The starting design is a nanobody modelled against a Mov34/MPN/PAD-1 family protein from Myxococcales, with its three CDR loops and part of its framework on the target. All structures and binding effects here are computed, not measured, and may be mistaken.

Target sequence: MEVAEAAVVVDQDDQPTYWHLPKGRTAASIPDSRDLWMVLWSGRERLAGVAHTHPAGVTQPSSTDLVTFEACEDGLGRRLRWWIVTPTEVMLCTHDETDPRGYRCHPDPTPHAWVEPLRRHSWPPKDPPCATHD

Starting nanobody: QVQLVESGGGSVQAGGSLRLSCAASGVISSINSMGWFRQAPGKQREFVAAISMSRGSTYYADSVKGRFTITRDNAKNTMYLQMDSLKPEDTAVYYCNALRQRSLDEVDSYWGQGTQVTVSS

In silico complex, binder last:
């Protein structure tokens, strides 16, 4: 079973409102999608941000991520929270003009209820032969 | 602090065209984006089209793409929605919307009073 990036839209009450799992997603990318854009536009007043996974464990945004963050924020006219979720870490990225990349990222210790469900969409339980705990 | 006034609504037969206007006044230099939403009787308000105030990029709902065109005139502080090839399902009250974000958690949203568009078959 191959792992793939997954994303979820999060509102101001920290609730997941839309799970973005399009066909063609890979461990390194989620294809551009008009469905995601329409969801963001429809909910932009109550939008808090978007979380996506990095299956390989990289805690920093890729160059593609940074382009996406900027394009979304420009299009929506909103600065958002961008979470990066690895197997073990949750990072919160926000726009910061003083950072050379335009975004500054820090660990987010908040126990978001959507983190584990998001991880399951990215790391499906597989090779069950070894570990059977819960 | 921001007032939005829509105009240009009316009745038209299917296949016709209308042009909506949204004039903005007040503290408009801080507006980040503007757009159009619509609400048909008994339905939820839905996104129609929007324009980025910084780059001029435009975005459309799938249901109107290719038929509607959003533009802006910065000199007049006015946004327009050209609606061509109108269908009865486009019948709705159309609302102009503008957003101003003061912080990640503080978003001001401004709505016009709405303008009725009626498309008869």
């Amino acid at each position: 079973m191959e792992v793939a990036e997954a994303a979820v839209v999060v509102d101001q009450d920290d609730q997941p409102t839309y799970w973005h799992l399009p066909k063609g997603r890979t461990a390194a990318s989620i294809p551009d999608s008009r469905d995601l854009w329409m969801v963001l536009w429809s909910g932009r007043e109550r939008l808090a941000g978007v979380a996506h996974t990095h299956p390989a464990g990289v805690t920093q945004p890729s160059s593609t991520d940074l382009v996406t963050f900027e394009a979304c924020e420009d299009g929506l006219g909103r600065r958002l929270r961008w979470w990066i979720v690895t197997p073990t870490e949750v990072m919160l990225c926000t726009h910061d003009e003083t950072d050379p990349r335009g975004y500054r990222c820090h660990p987010d210790p908040t126990p978001h209820a959507w983190v584990e469900p998001l991880r399951r969409h990215s790391w499906p339980p597989k090779d069950p032969p070894c570990a059977t705990h819960d | 602090q921001v007032q939005l006034v829509e105009s240009g609504g009316g009745s038209v037969q299917a296949g016709g065209s209308l042009r909506l206007s949204c004039a903005a006044s007040g503290v408009i230099s801080s507006i980040n984006s503007m757009g159009w939403f619509r609400q048909a009787p008994g339905k939820q308000r839905e996104f129609v089209a929007a324009i980025s105030m910084s780059r001029g990029s435009t975005y459309y709902a799938d249901s109107v793409k290719g038929r509607f065109t959003i533009t802006r005139d910065n000199a007049k502080n006015t946004m327009y929605l050209q609606m061509d090839s109108l269908k009865p399902e486009d019948t709705a009250v159309y609302y102009c919307n503008a957003l101003r974000q003061r912080s990640l958690d503080e978003v001001d949203s401004y709505w016009g009073q709405g303008t009725q568009v009626t498309v008869s078959s």

Residues are numbered sequentially along each chain, not by an antibody scheme. The binder's CDR2 meets the helix carrying target Asp74, and CDR1 touches the adjoining loop at Gly77. CDR3 spans target Arg44, Glu45 and Arg78 through Arg81, while the framework covers target Trp41. This design is the first lead.

## Mutant 1: Gly35 to Ser

For Gly35 to Ser, predicted binding is much lower. This CDR1 glycine only grazes target Arg44, and with serine no reliable complex emerges. There may be no room here for even a small side chain.

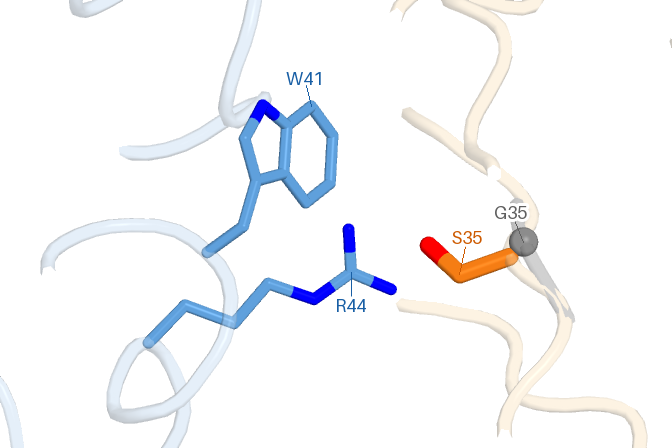
Gly35 to Ser laid onto the lead's pose near target Trp41 and Arg44, with the old residue gray, the new orange and the target's residues blue. Throughout, dashed lines are the polar contacts of just the one model drawn; the text goes by what most predictions agree on, which may be fewer bonds.

## Mutant 2: Asn32 to Phe

Following Asn32 to Phe, computed affinity decreases sharply. The CDR1 asparagine rests against target Gly77, whereas the mutant has no dependable placement. A large ring may be hard to fit so near the target's backbone.

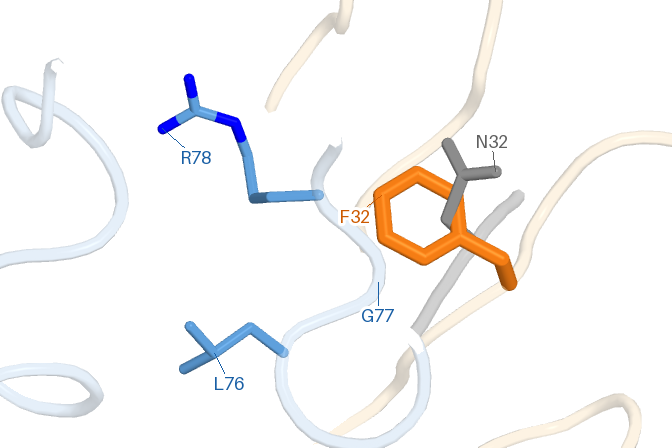
Asn32 to Phe laid onto the lead's pose beside target Leu76, Gly77 and Arg78.

## Mutant 3: Ser54 to Thr

The Ser54 to Thr mutant is predicted to associate about as readily as the current lead. In CDR2, a hydrogen bond to target Asp74 fades to a glancing contact, while binder Ala61 gains contact with target Met38. That hydrogen bond seems dispensable, but the lead is unchanged.

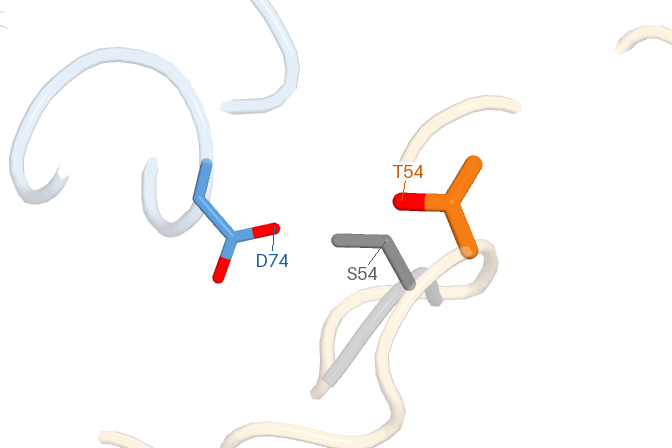
Ser54 to Thr beside target Asp74.

## Mutant 4: Leu99 to Phe

Leu99 to Phe is expected to leave this binder far less able to bind. The CDR3 leucine lies against target Arg44 and Arg78. An aromatic ring can stack with arginine, yet this mutant finds no convincing pose, and the contacts do not reveal why.

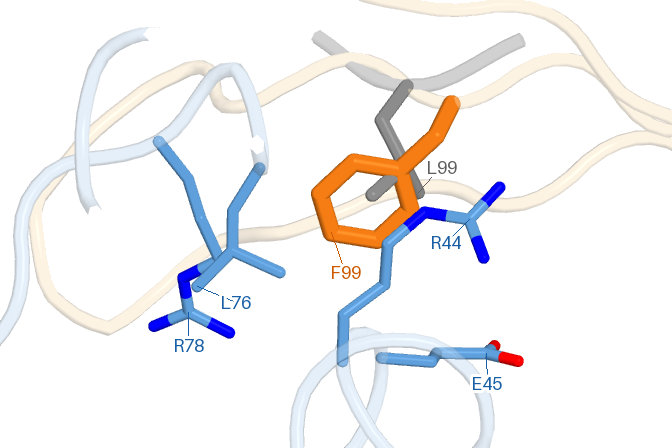
Leu99 to Phe among target Arg44, Glu45, Leu76 and Arg78.

## Mutant 5: Ser54 to Arg

For Ser54 to Arg, predicted binding is higher. The hydrogen bond to target Asp74 gives way to a salt bridge with Glu70, one helical turn away. Arginine has reach and charge that serine and threonine lack, which apparently outweigh the nearness of the target's positive Arg79. This mutant becomes the current lead.

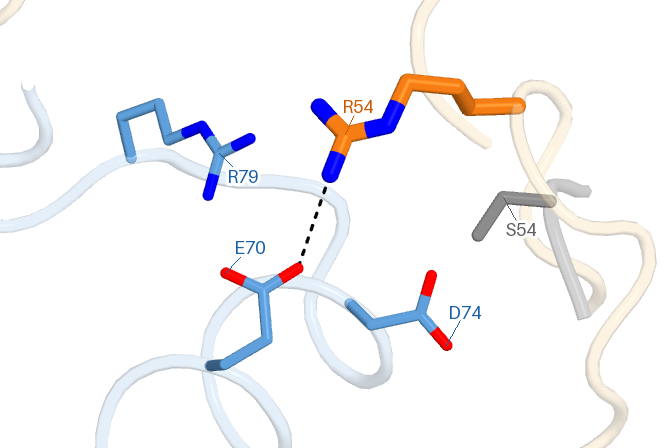
Ser54 to Arg with target Glu70, Asp74 and Arg79.

## Mutant 6: Asn97 to Tyr

After Asn97 to Tyr, modelled affinity falls steeply. The asparagine, at the base of CDR3, hydrogen bonds to target Arg44, and the mutant cannot be placed with confidence. Tyrosine can also hydrogen bond, but is probably too large to do so here.

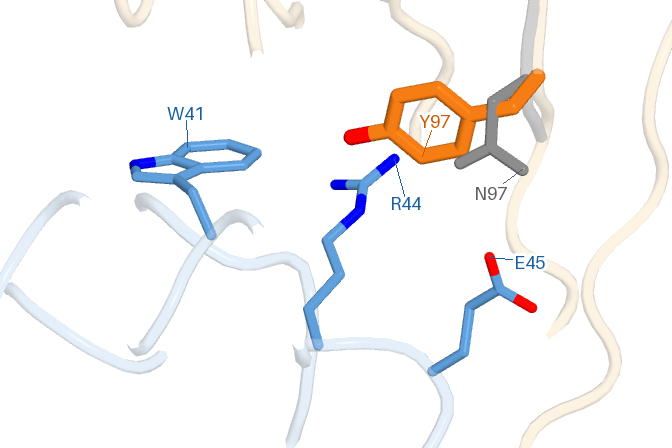
Asn97 to Tyr laid onto the lead's pose near target Trp41, Arg44 and Glu45.

## Mutant 7: Val107 to Glu

The Val107 to Glu mutant is predicted to associate far less readily. The CDR3 valine leans on target Arg78. Although glutamate might pair with that arginine, no trustworthy complex results, perhaps because the site favors a compact nonpolar group.

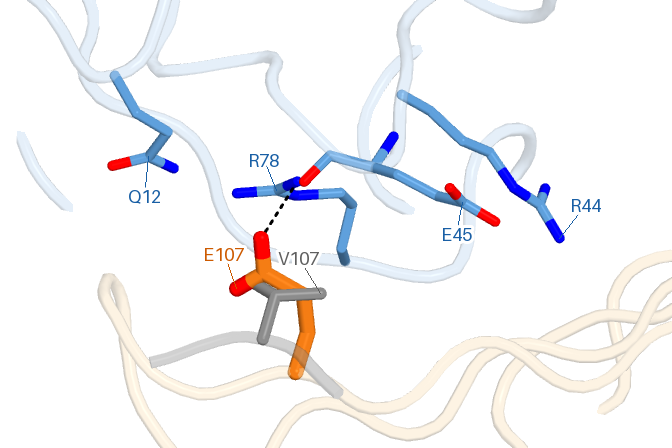
Val107 to Glu among target Gln12, Arg44, Glu45 and Arg78.

## Mutant 8: Arg55 to Ala

Arg55 to Ala is expected to leave the binder less able to bind. In the current lead, this CDR2 arginine lies against target Glu70 and Asp74 and forms salt bridges with both. Alanine merely brushes Asp74, so binder Arg54 apparently cannot make up for its neighbor.

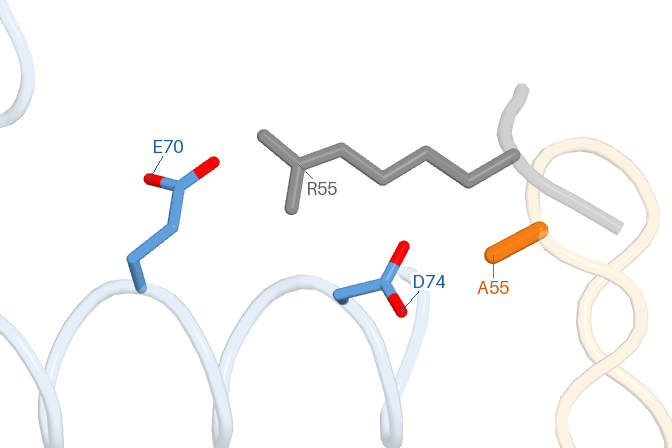
Arg55 to Ala opposite target Glu70 and Asp74.

## Mutant 9: Ser109 to Thr

For Ser109 to Thr, computed binding is lower. At the end of CDR3, threonine keeps serine's hydrogen bond and packing with target Glu45. Binder Trp111 loses its own bond to Glu45, while binder Ser52 gains one to the backbone of target Asp74. These shifts do not clearly explain the decline.

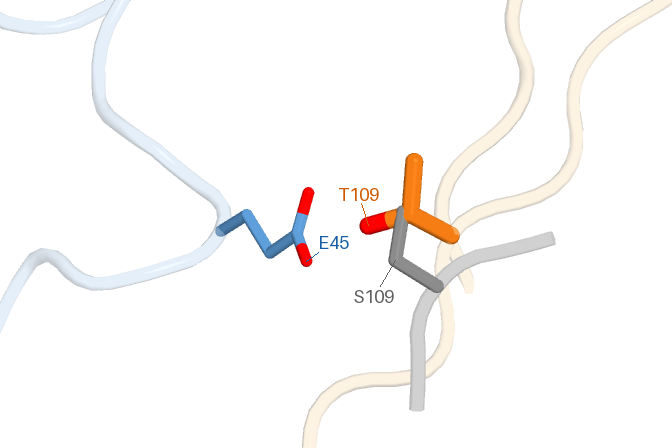
Ser109 to Thr beside target Glu45.

## Mutant 10: Tyr59 to Arg

Following Tyr59 to Arg, predicted affinity decreases greatly. The CDR2 tyrosine lies over target Asp74 and Gly75, hydrogen bonding to the former and to the latter's backbone. The mutant adopts a different pose, with arginine against target Pro87, Thr88 and Arg119 and paired with Glu116. Tyrosine's ring and hydroxyl probably help secure the original site.

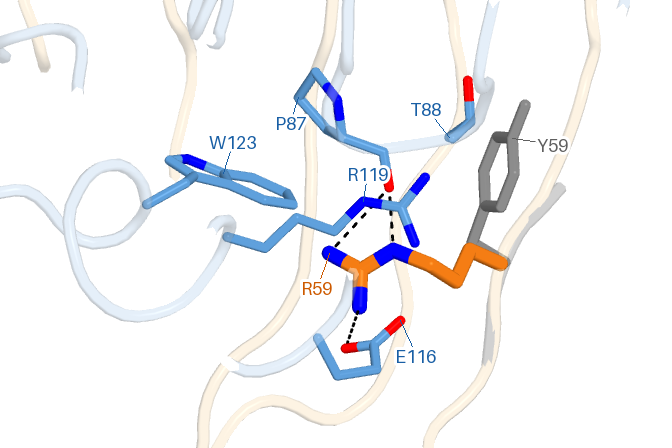
Tyr59 to Arg, with the old binder laid onto the new pose, near target Pro87, Thr88, Glu116, Arg119 and Trp123.

## Mutant 11: Ser52 to Phe

The Ser52 to Phe mutant is modelled as associating much less readily. This CDR2 serine hydrogen bonds to target Asp74, and without it the pose is uncertain. Phenylalanine removes the hydroxyl and adds bulk, either of which could be responsible.

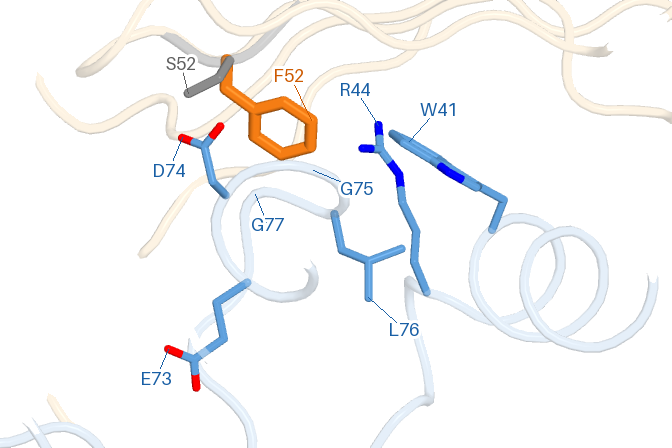
Ser52 to Phe laid onto the lead's pose near target Trp41, Arg44 and Glu73 through Gly77.

## Mutant 12: Val107 to Tyr

Val107 to Tyr is expected to leave the binder much less able to bind. Valine's contact with target Arg78 has no reliably modelled replacement. Tyrosine and glutamate are both longer and more polar than valine, suggesting a need for a small hydrophobic residue.

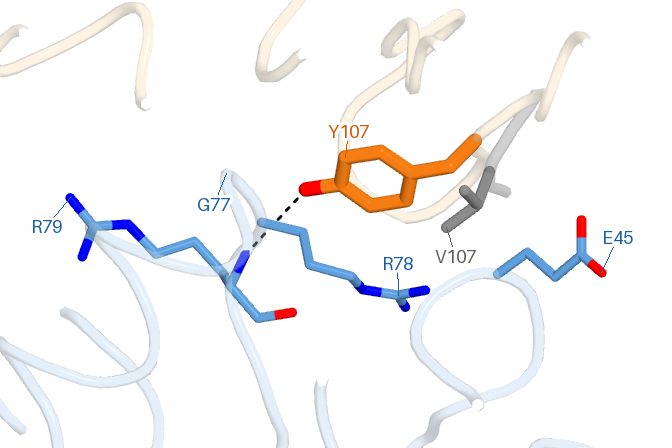
Val107 to Tyr among target Glu45, Gly77, Arg78 and Arg79.

## Mutant 13: Gly35 to Ser

For Gly35 to Ser, now alongside binder Arg54, predicted binding is far lower. The glycine makes no consistent target contact in this lead, yet serine again leaves the complex unresolved. The constraint may lie in the nanobody's own structure.

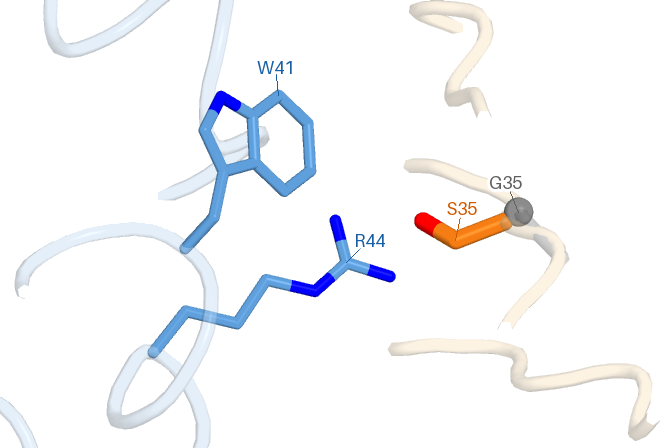
Gly35 to Ser laid onto the lead's pose near target Trp41 and Arg44.

## Mutant 14: Asn97 to Arg

After Asn97 to Arg, computed affinity drops markedly. Asparagine's hydrogen bond to target Arg44 is given up, and no credible pose remains. Charge repulsion may contribute, but the similar result with tyrosine suggests that size matters too.

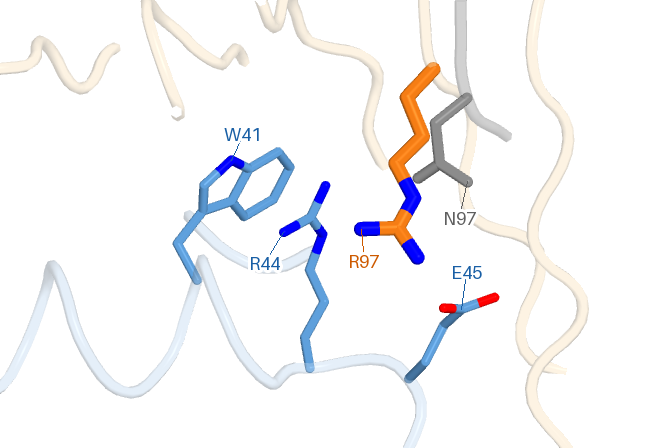
Asn97 to Arg near target Trp41, Arg44 and Glu45.

## Mutant 15: Ser109 to Asp

The Ser109 to Asp mutant is predicted to associate more readily than the current lead. Aspartate still touches target Glu45, but replaces a hydrogen bond with a meeting of like charges, and binder Trp111 loses its bond to Glu45. Elsewhere, binder Arg54 adds a salt bridge to target Asp74, and binder Val107 gains contact with Glu45. The benefit may be indirect, since the local contacts do not explain it. This mutant becomes the lead, carrying Arg54 and Asp109.

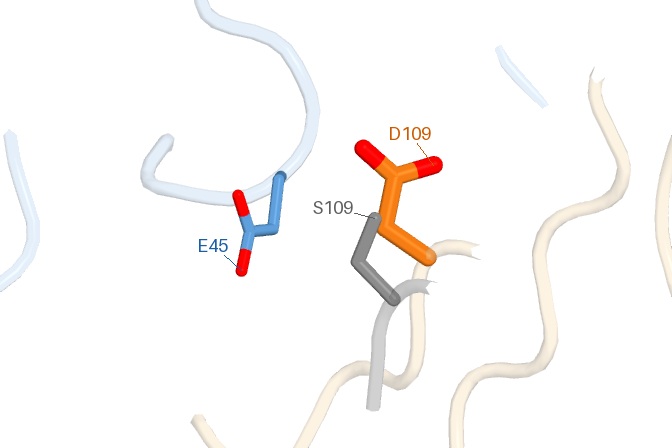
Ser109 to Asp beside target Glu45.

## Mutant 16: Gln101 to Asp

Gln101 to Asp is expected to leave the binder far less able to bind. The CDR3 glutamine lies along target Arg78 and Arg79 and hydrogen bonds to the backbone of Arg79. The mutant has no well-defined pose. Despite its complementary charge, aspartate is shorter and lacks the amide that probably makes this bond possible.

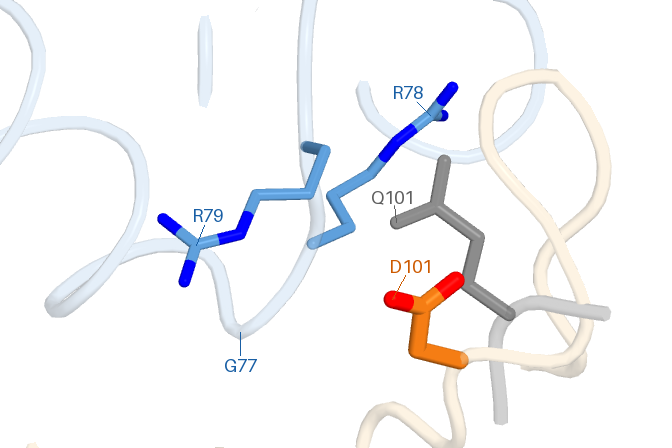
Gln101 to Asp near target Gly77, Arg78 and Arg79.

## Mutant 17: Leu104 to Ile

For Leu104 to Ile, modelled binding is lower. Both CDR3 residues make a backbone hydrogen bond to target Arg78 and contact Leu80 and Arg81. Isoleucine loses touch with target Arg79, although binder Arg55 gains packing against target Glu70. Branching nearer the backbone seems to fit this surface less well.

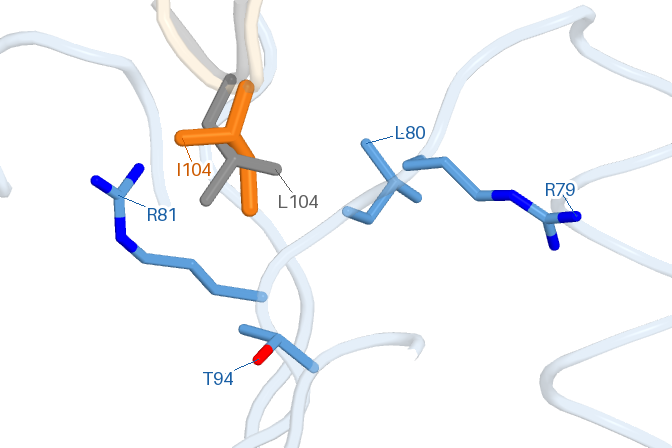
Leu104 to Ile against target Arg79, Leu80, Arg81 and Thr94.

## Mutant 18: Leu99 to Phe

Following Leu99 to Phe, now alongside binder Arg54 and Asp109, predicted affinity increases. The ring keeps leucine's contacts with target Arg44 and Arg78 and also reaches Gly77. Binder Asp109 gains a salt bridge to Arg44, and binder Asp105 a backbone hydrogen bond to target Gln12. Binder Ser33 loses its bond to Arg44, and binder Ser52 and Val107 lose packing against target Asp74 and Arg78, respectively.

The same substitution fares very poorly in the starting design, so the ring's fit seems to depend on Arg54, Asp109 or both. Phe99 is carried forward.

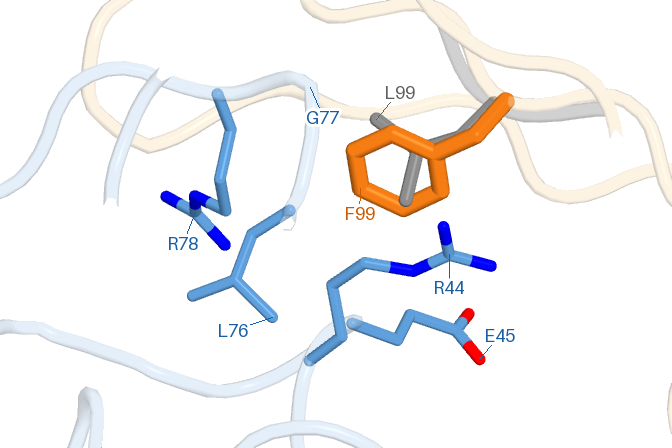
Leu99 to Phe among target Arg44, Glu45, Leu76, Gly77 and Arg78.

## The resulting design and its target

The best design combines Ser54 to Arg, Leu99 to Phe and Ser109 to Asp. Its interface is confidently modelled, and its predicted binding is far stronger than the starting design's.

Final nanobody: QVQLVESGGGSVQAGGSLRLSCAASGVISSINSMGWFRQAPGKQREFVAAISMRRGSTYYADSVKGRFTITRDNAKNTMYLQMDSLKPEDTAVYYCNAFRQRSLDEVDDYWGQGTQVTVSS

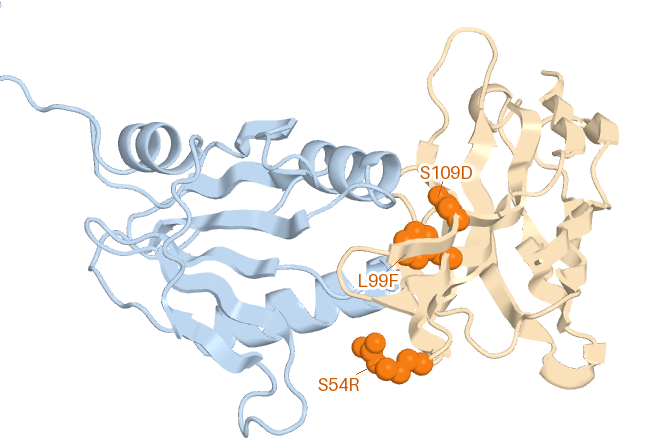
The final complex, with the target pale blue, the binder pale orange and side chains that differ from the start as orange spheres.

The predictions favor positive charge against the target's acidic helix. Binder Arg54 and Arg55 engage Glu70 and Asp74, supported by hydrogen bonds from the binder's small Ser52 and aromatic Tyr59. Framework Phe37 and Phe47, with CDR2 Ala50, cover target Trp41, though these positions are untested.

Around target Arg44 and Arg78 through Arg81, the predictions favor shape as much as charge: a short amide at binder position 97, glutamine at 101, leucine at 104 and valine at 107. Aspartate is preferred at 109, where it ultimately pairs with Arg44, and phenylalanine at 99 is favored only with the other two substitutions present.

They disfavor bulky replacements at binder positions 32, 52, 97 and 107, even serine at 35, and the β-branched substitutes tried at 104 and 109. Nor does a nearby opposite charge suffice, as acids at 101 and 107 and arginine at 59 are all predicted to weaken binding greatly.